# Designing a minibinder for a PadR N-terminal domain protein

How does a small helical protein cover a surface that mixes aromatic rings, aliphatic side chains and long, charged arms? It must bury the oily parts while leaving the polar groups either water or a partner. That is the problem posed by this site on a transcription regulator PadR N-terminal domain-containing protein from unclassified Theionarchaea.

Target sequence, possibly one domain of the protein: MKVEFMTKEKDDNLIYVSASTDTMQAGFPELTADDWILVFLLANQKSEIRGKLMFVKELFIASNEIEQVSEDLKRVFKFYPGHYGPYSDVFENSLRKLEMSGAIVTREEIIDNKTRTIFEITDKGVKHIENTYERLPEIVKRKVSKLKRGADQLGYIGILKHVYTHYPEYAVRSRI

Starting binder, 68 residues: QGRESPEVVEELEKEMMFDMSDFLEEVKKAHKEAHGGKDVPLTFEQLVAAFPLLNPDQIEVLRAVYNQ

The two are predicted to dock like this:
């Protein structure tokens, strides 16, 4: 443990430890926004995420409902109430960066004059994140995968309803 | 006002309209299945009743999509 470097005395080694959350965090590097986006795209057998609005709401829901990573996700993405629910400048910038580097790929779905962006991880993105993903606690991997499947089953309206019912402070500037 | 740039807001609006259209088609399909595969007209009131937690702004967007 962290205290191991402290042998028969006290444990400043090594350095230290709170017996719980810090131990988990000390064994696991902090993920960037890029890393979290790739984790979410890798989870659930690399299933695609359909839409920026869905993607950011999935991350937002995780930041409130997956307790093991909630604090980290909030710190990284800094969600604010946007025009269509919770949004994040960091999320927007990371998507652009990841697409430019080839770690993710996008395509458009079109119905009449309306469009929705579909996000998928590439082999390059998998190569970047796979070791980090494997080191995530199993409970986190399962909860992220379940969140992705649940969002697909509920669809956009179901997810919108969930977010605004449980987090109305993020709806205060929403047009919908 | 939100913090998104005007370009992001425009992109997200197109996506929201796509999502509302997609939702309408799902409800139409379920309505048809509930009526033995027949094309029984789905009224706007039936559509709204399927989702009782929509706020007035969401209802008006749904109405715009329904009337297309």
């Amino acid at each position: 443990m962290k205290v191991e470097f402290m042998t028969k005395e006290k444990d400043d080694n090594l350095i230290y430890v709170s017996a719980s959350t810090d131990t988990m965090q000390a064994g696991f590097p902090e993920l960037t926004a890029d890393d979290w986006i790739l984790v979410f795209l890798l989870a659930n057998q690399k299933s695609e995420i359909r839409g920026k609005l869905m993607f950011v709401k999935e991350l937002f829901i995780a930041s409130n409902e997956i307790e093991q990573v909630s604090e980290d996700l909030k710190r990284v993405f800094k969600f604010y109430p946007g025009h269509y629910g919770p949004y994040s400048d960091v999320f927007e910038n990371s998507l652009r960066k990841l697409e430019m580097s080839g770690a993710i790929v996008t395509r458009e779905e079109i119905i009449d004059n309306k469009t929705r962006t579909i996000f998928e991880i590439t082999d390059k993105g998998v190569k970047h994140i796979e070791n980090t993903y494997e080191r995530l606690p199993e409970i986190v991997k399962r909860k992220v995968s379940k969140l992705k499947r649940g969002a697909d089953q509920l669809g956009y309206i179901g997810i919108l309803k969930h977010v605004y019912t449980h987090y109305p402070e993020y709806a205060v500037r929403s047009r919908i | 006002q939100g913090r998104e740039s005007p370009e992001v807001v425009e992109e997200l609006e197109k996506e929201m309209m796509f999502d509302m259209s997609d939702f309408l088609e799902e409800v139409k399909k379920a309505h048809k299945e509930a009526h033995g595969g027949k094309d029984v007209p789905l009224t706007f009131e039936q559509l709204v009743a399927a989702f009782p937690l929509l706020n007035p702004d969401q209802i008006e967007v749904l109405r715009a999509v329904y009337n297309q």

None of these binders has been made or assayed; all structures and binding effects are computed. Every replacement is in the binder, and each variant is compared with the parent sequence, the best design up to that point.

## The N-terminal loop and first helix

Q: What happens with R3V + E11Y + D19S + M20R?

A: The variant is predicted to impair binding greatly, and it has no reliable modelled position. In the parent sequence, binder E11 and D19 form salt bridges with target K52 and R116, binder M20 rests against target I157 and I176, and binder R3 is peripheral. Removing acids while putting a charge beside isoleucines could be costly, but the effects cannot be separated.

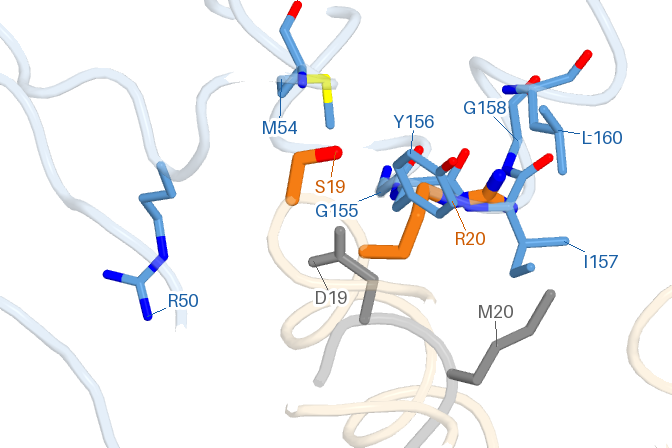
D19S + M20R, laid onto the parent's pose near target R50, Y156 and I157, with old side chains gray, new ones orange and target residues blue. Each close-up shows one of several predicted models, with close polar atoms joined by dashes; the text goes by what most predictions agree on, which may be fewer bonds.

Q: How does E4K + Q58T fare?

A: It comes out behind in the prediction. Binder E4 nestles among target Y80, G82, H83 and Y87, hydrogen bonding to H83 and its backbone. Lysine only grazes this area, and binder V8 and V9 lose contacts too. Binder T58 gains a hydrogen bond to the target I176 backbone but gives up glutamine's packing. The loosened N-terminal loop is a plausible cause.

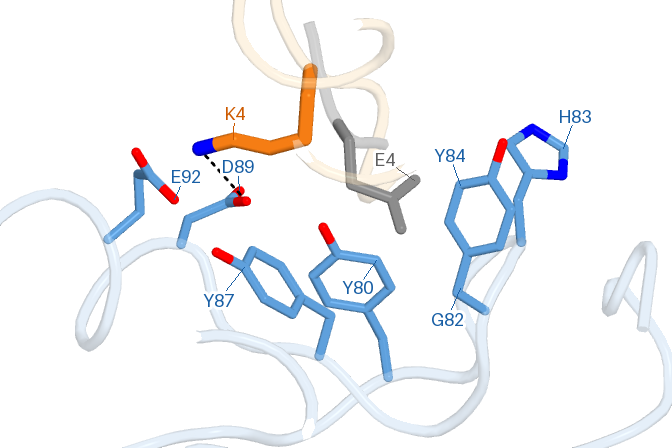
E4K beside target Y80, G82, H83 and Y87.

Q: And L12F + Q68N?

A: The modelled interface deteriorates. Binder F12 touches the same target residues as the leucine: K52, L53, Y84 and Y87. The shorter binder N68 loses the hydrogen bond to target K114, and binder V9 leaves target H83, though new contacts appear elsewhere. The contacts give no clear explanation.

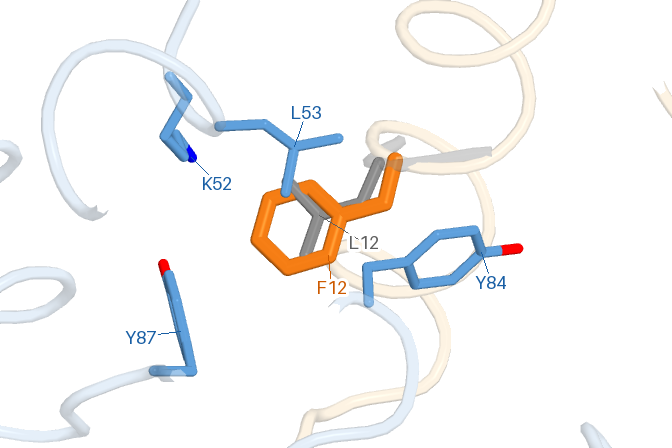
L12F among target K52, L53, Y84 and Y87.

## The middle of the first helix

Q: What follows from E4I + E15W + D19V + D57N?

A: This variant falls far behind in the prediction, with no dependable placement. Binder E15 hydrogen bonds to the backbone of target K52 and L53, a job suited to a compact carboxylate and poorly suited to bulky tryptophan. The polar side-chain interactions of binder E4 and D19 are also at stake, whereas binder D57 only brushes the target.

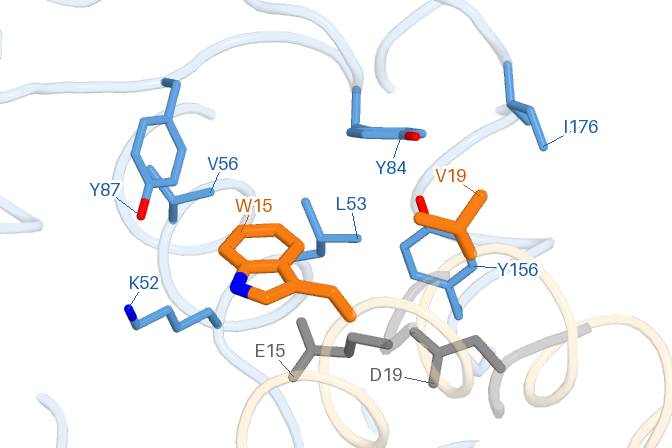
E15W + D19V, laid onto the parent's pose near target K52, L53 and Y156.

Q: What is the effect of V8T + F18G?

A: The pair is predicted to impair binding. Binder F18 lies across target E109, I110, I111, K114, T115 and R116, where long side chains offer carbon surface to a ring. Glycine keeps only a faint contact with target K114 and also tends to destabilize helices. Binder T8 stays against target Y87 and adds a hydrogen bond to target E92, so the missing ring seems the likelier cause.

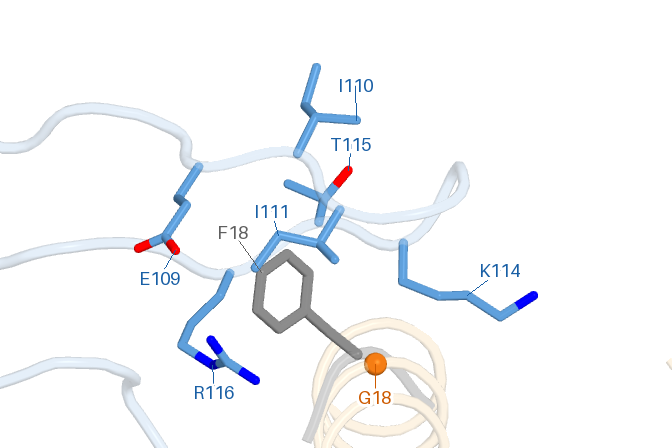
F18G against target E109, I110, I111, K114, T115 and R116.

Q: Where does R3Y + E15K + L53A + Q58M land?

A: It lands far behind in the prediction, and its position is uncertain. Lysine at binder position 15 cannot accept hydrogen bonds from the target backbone, and it would bring positive charge toward target K52 and R116. The packing of binder L53 with target K161, and of binder Q58 with target L160 and I176, may also change.

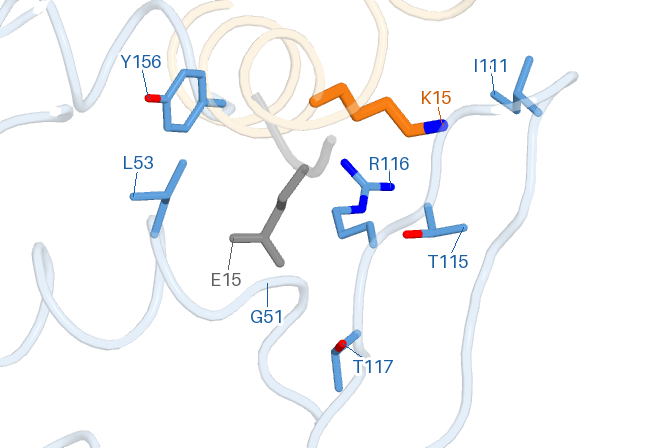
E15K, laid onto the parent's pose near target G51, L53 and R116.

Q: How about M20Q + D57G?

A: The modelled interface deteriorates sharply, leaving no trustworthy arrangement. Glutamine puts a polar amide where binder M20 meets target I157 and I176. Binder D57 has little contact to lose, but glycine could loosen the third helix. Either might contribute.

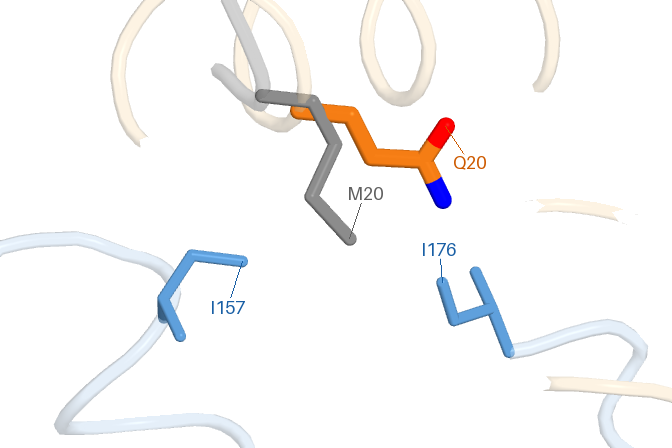
M20Q beside target I157 and I176.

Q: What does R3Y + E4Q + E15Q + F18M do?

A: It is predicted to impair binding severely, and no convincing complex emerges. Glutamine keeps glutamate's size but loses its charge, which may weaken the hydrogen bonds at binder positions 4 and 15. Methionine remains hydrophobic but lacks the flat face of binder F18. Several mild-looking replacements may add up.

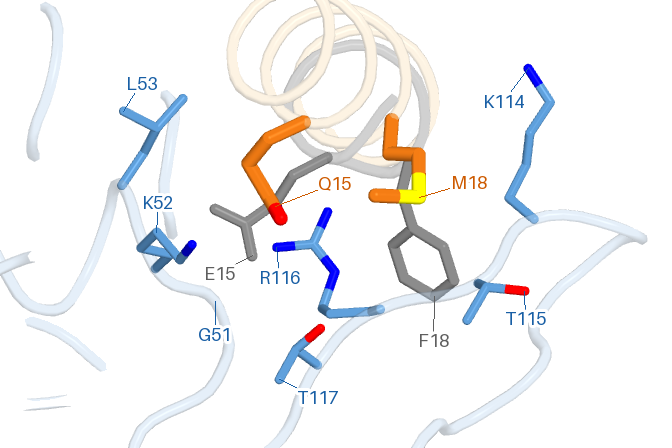
E15Q + F18M near target K52, L53, K114, T115 and R116.

Q: What comes of K14P + D19G?

A: The variant comes out far behind in the prediction, without a settled position. Binder K14 only skims target K114 and T115, while binder D19 meets target R116 and Y156. Proline cannot donate a backbone hydrogen bond and glycine adds flexibility, so the pair probably disturbs the helix carrying most of the interface.

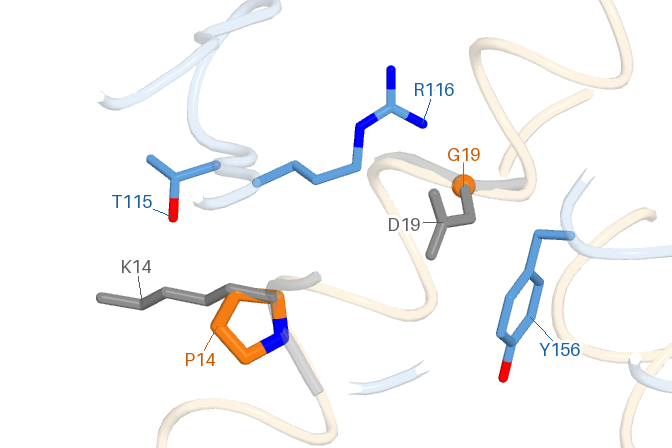
K14P + D19G, laid onto the parent's pose near target T115, R116 and Y156.

## Position 19 and the approach to the third helix

Q: How does R3K + D19R + L53D + Q58D compare?

A: It is predicted to improve binding greatly and becomes the parent sequence. Binder R19 stays against target Y156 and hydrogen bonds to the target R50 backbone, while binder K3 settles against target Y80. Binder D53 and D58 make no persistent contacts.

The salt bridges from binder D19 and D22 to target R116 both disappear, and binder R19 now sits near that like charge. Those bridges are evidently dispensable here. Arginine's reach to the backbone may help, but no variant isolates it.

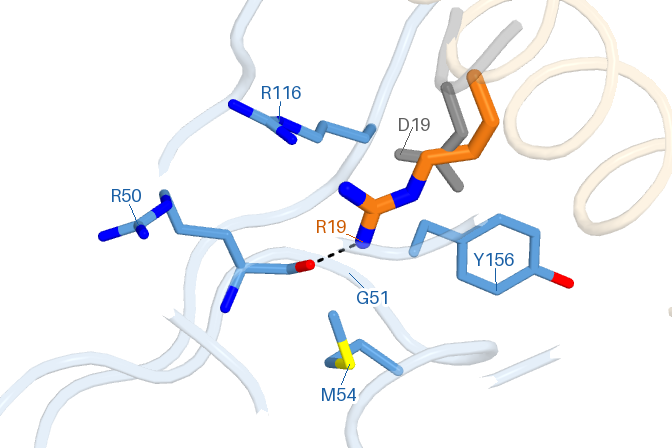
D19R among target R50, G51, M54, R116 and Y156.

Q: What happens with K3P + V8A + R19A + Q68I?

A: The modelled interface deteriorates markedly, and the binder shifts. Binder A19 still touches target Y156 but loses the bond to target R50. Binder A8 no longer holds target Y87 and E92, and binder P3 barely reaches target Y80. Position 68 has no steady contact before or after. Binder E4 and E11 also lose packing, suggesting that shorter side chains leave the helix poorly seated.

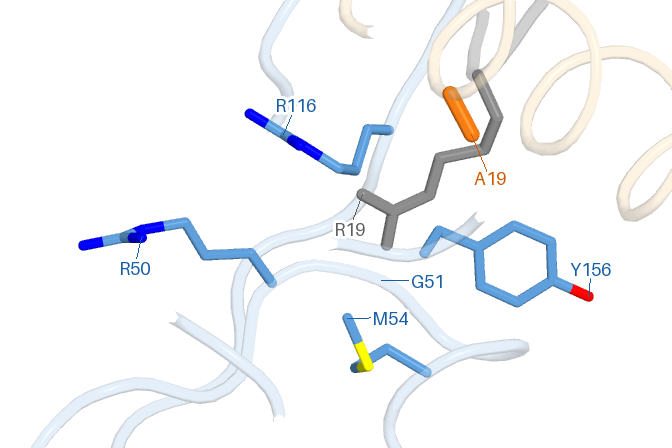
R19A near target R50, R116 and Y156.

Q: And what of P52Y + D58T?

A: The prediction puts it far behind. Neither original residue has a steady contact, yet binder Y52 meets target K161 and hydrogen bonds to target T165, and binder T58 touches target I176. These gains do not explain the result. Losing proline may alter the loop's shape, but that is conjecture.

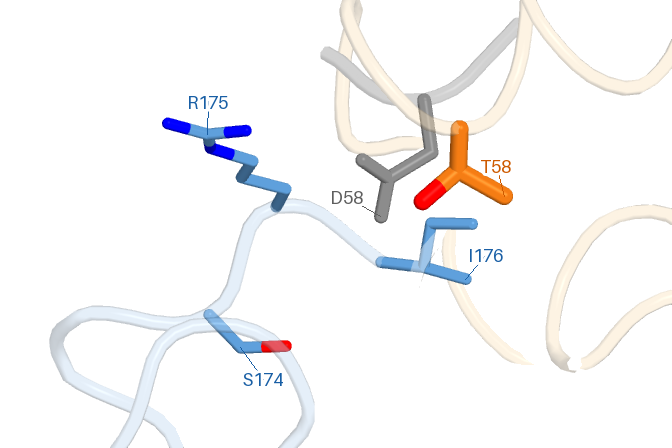
D58T near target S174, R175 and I176.

## Around the target's tyrosines

Q: What is the outcome of K3L + E4F?

A: The pair is predicted to impair binding heavily, with no reliable placement. Hydrophobic side chains might seem suited to target Y80 and Y87, but phenylalanine cannot reproduce the hydrogen bonds from binder E4 to target H83. The contact of binder K3 with target Y80 is also at stake.

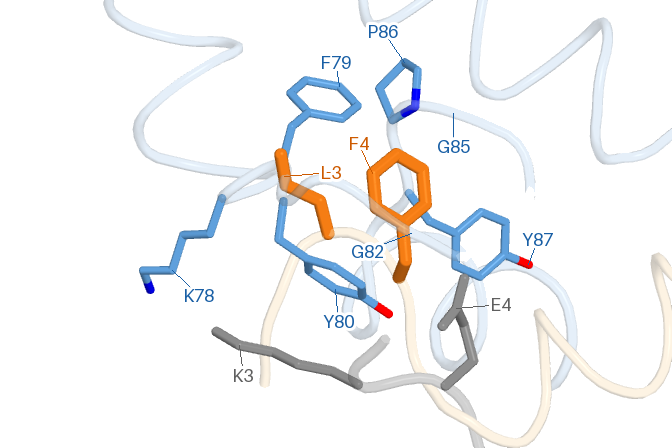
K3L + E4F, laid onto the parent's pose near target Y80, G82 and Y87.

Q: Where does E13R + Q46E lead?

A: The modelled interface improves, and this variant becomes the parent sequence. Binder R13 lies against target Y84, as the glutamate did, and binder position 46 still has no steady contact. Binder K14 gains a backbone-to-backbone hydrogen bond with target T115. Arginine can interact favorably with aromatic rings, but the contacts do not establish which replacement helps.

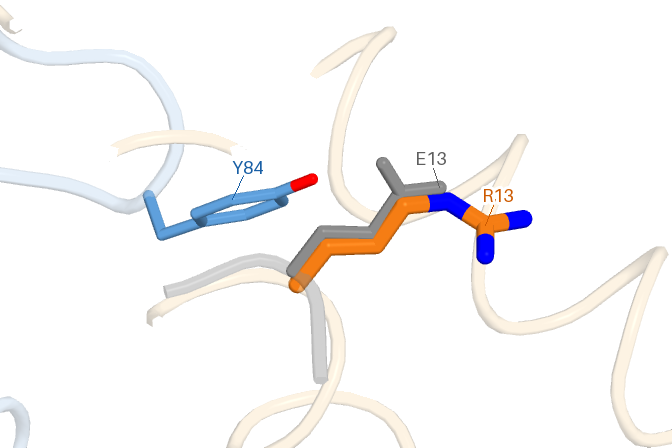
E13R beside target Y84.

Q: How does V8A + E11R turn out?

A: It comes out far behind in the prediction, and its placement is unresolved. Alanine offers less surface to target Y87 and E92. Arginine could pair with target E92, but it removes the acid that lets binder E11 bridge to target K52. Lost packing and charge repulsion are both plausible.

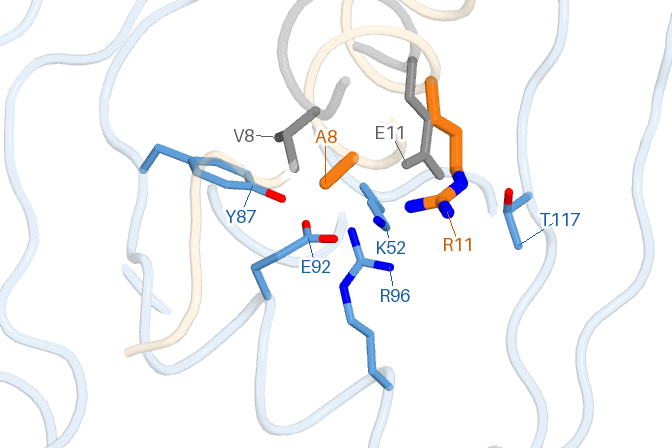
V8A + E11R, laid onto the parent's pose near target K52, Y87 and E92.

## The whole interface

The best design carries R3K + E13R + D19R + Q46E + L53D + Q58D. It is predicted to bind far better than the start, with a confidently modelled interface.

Final sequence: QGKESPEVVEELRKEMMFRMSDFLEEVKKAHKEAHGGKDVPLTFEELVAAFPDLNPDDIEVLRAVYNQ

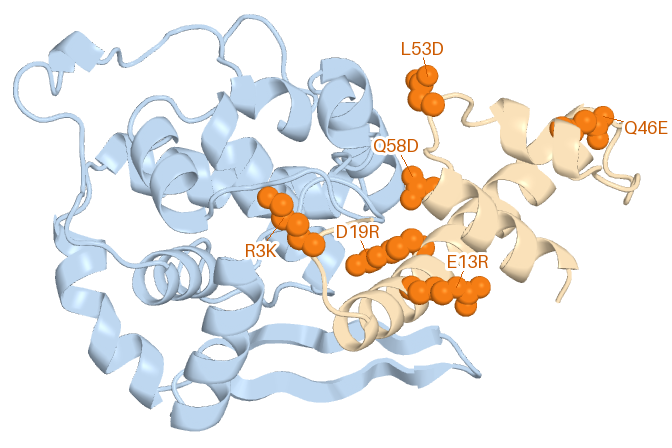
The final complex, with the target pale blue, the binder pale orange and side chains that differ from the start as orange spheres.

The predictions favor an intact first helix with hydrophobic and polar anchors, though every inference rests on combined replacements. They favor binder glutamates at position 4 for target H83, at 11 for target K52 and at 15 for the target K52 and L53 backbone. Binder V8 and L12 supply aliphatic surface near target Y87, and binder F18 spreads a ring over the target's strands. Arginines at binder positions 13 and 19 suit target Y84 and the target R50 backbone.

Further along the final model, binder F51 lies against target I157, L160, K161 and Y164. Binder N55 and D58 now hydrogen bond to target Y164, and binder D57 forms a salt bridge with target R173.

The predictions disfavor replacing the glutamate anchors, shrinking binder positions 8, 18 or 19, making position 20 polar, and putting glycine or proline within the helices. They also caution against judging a design by its added contacts or salt bridges alone.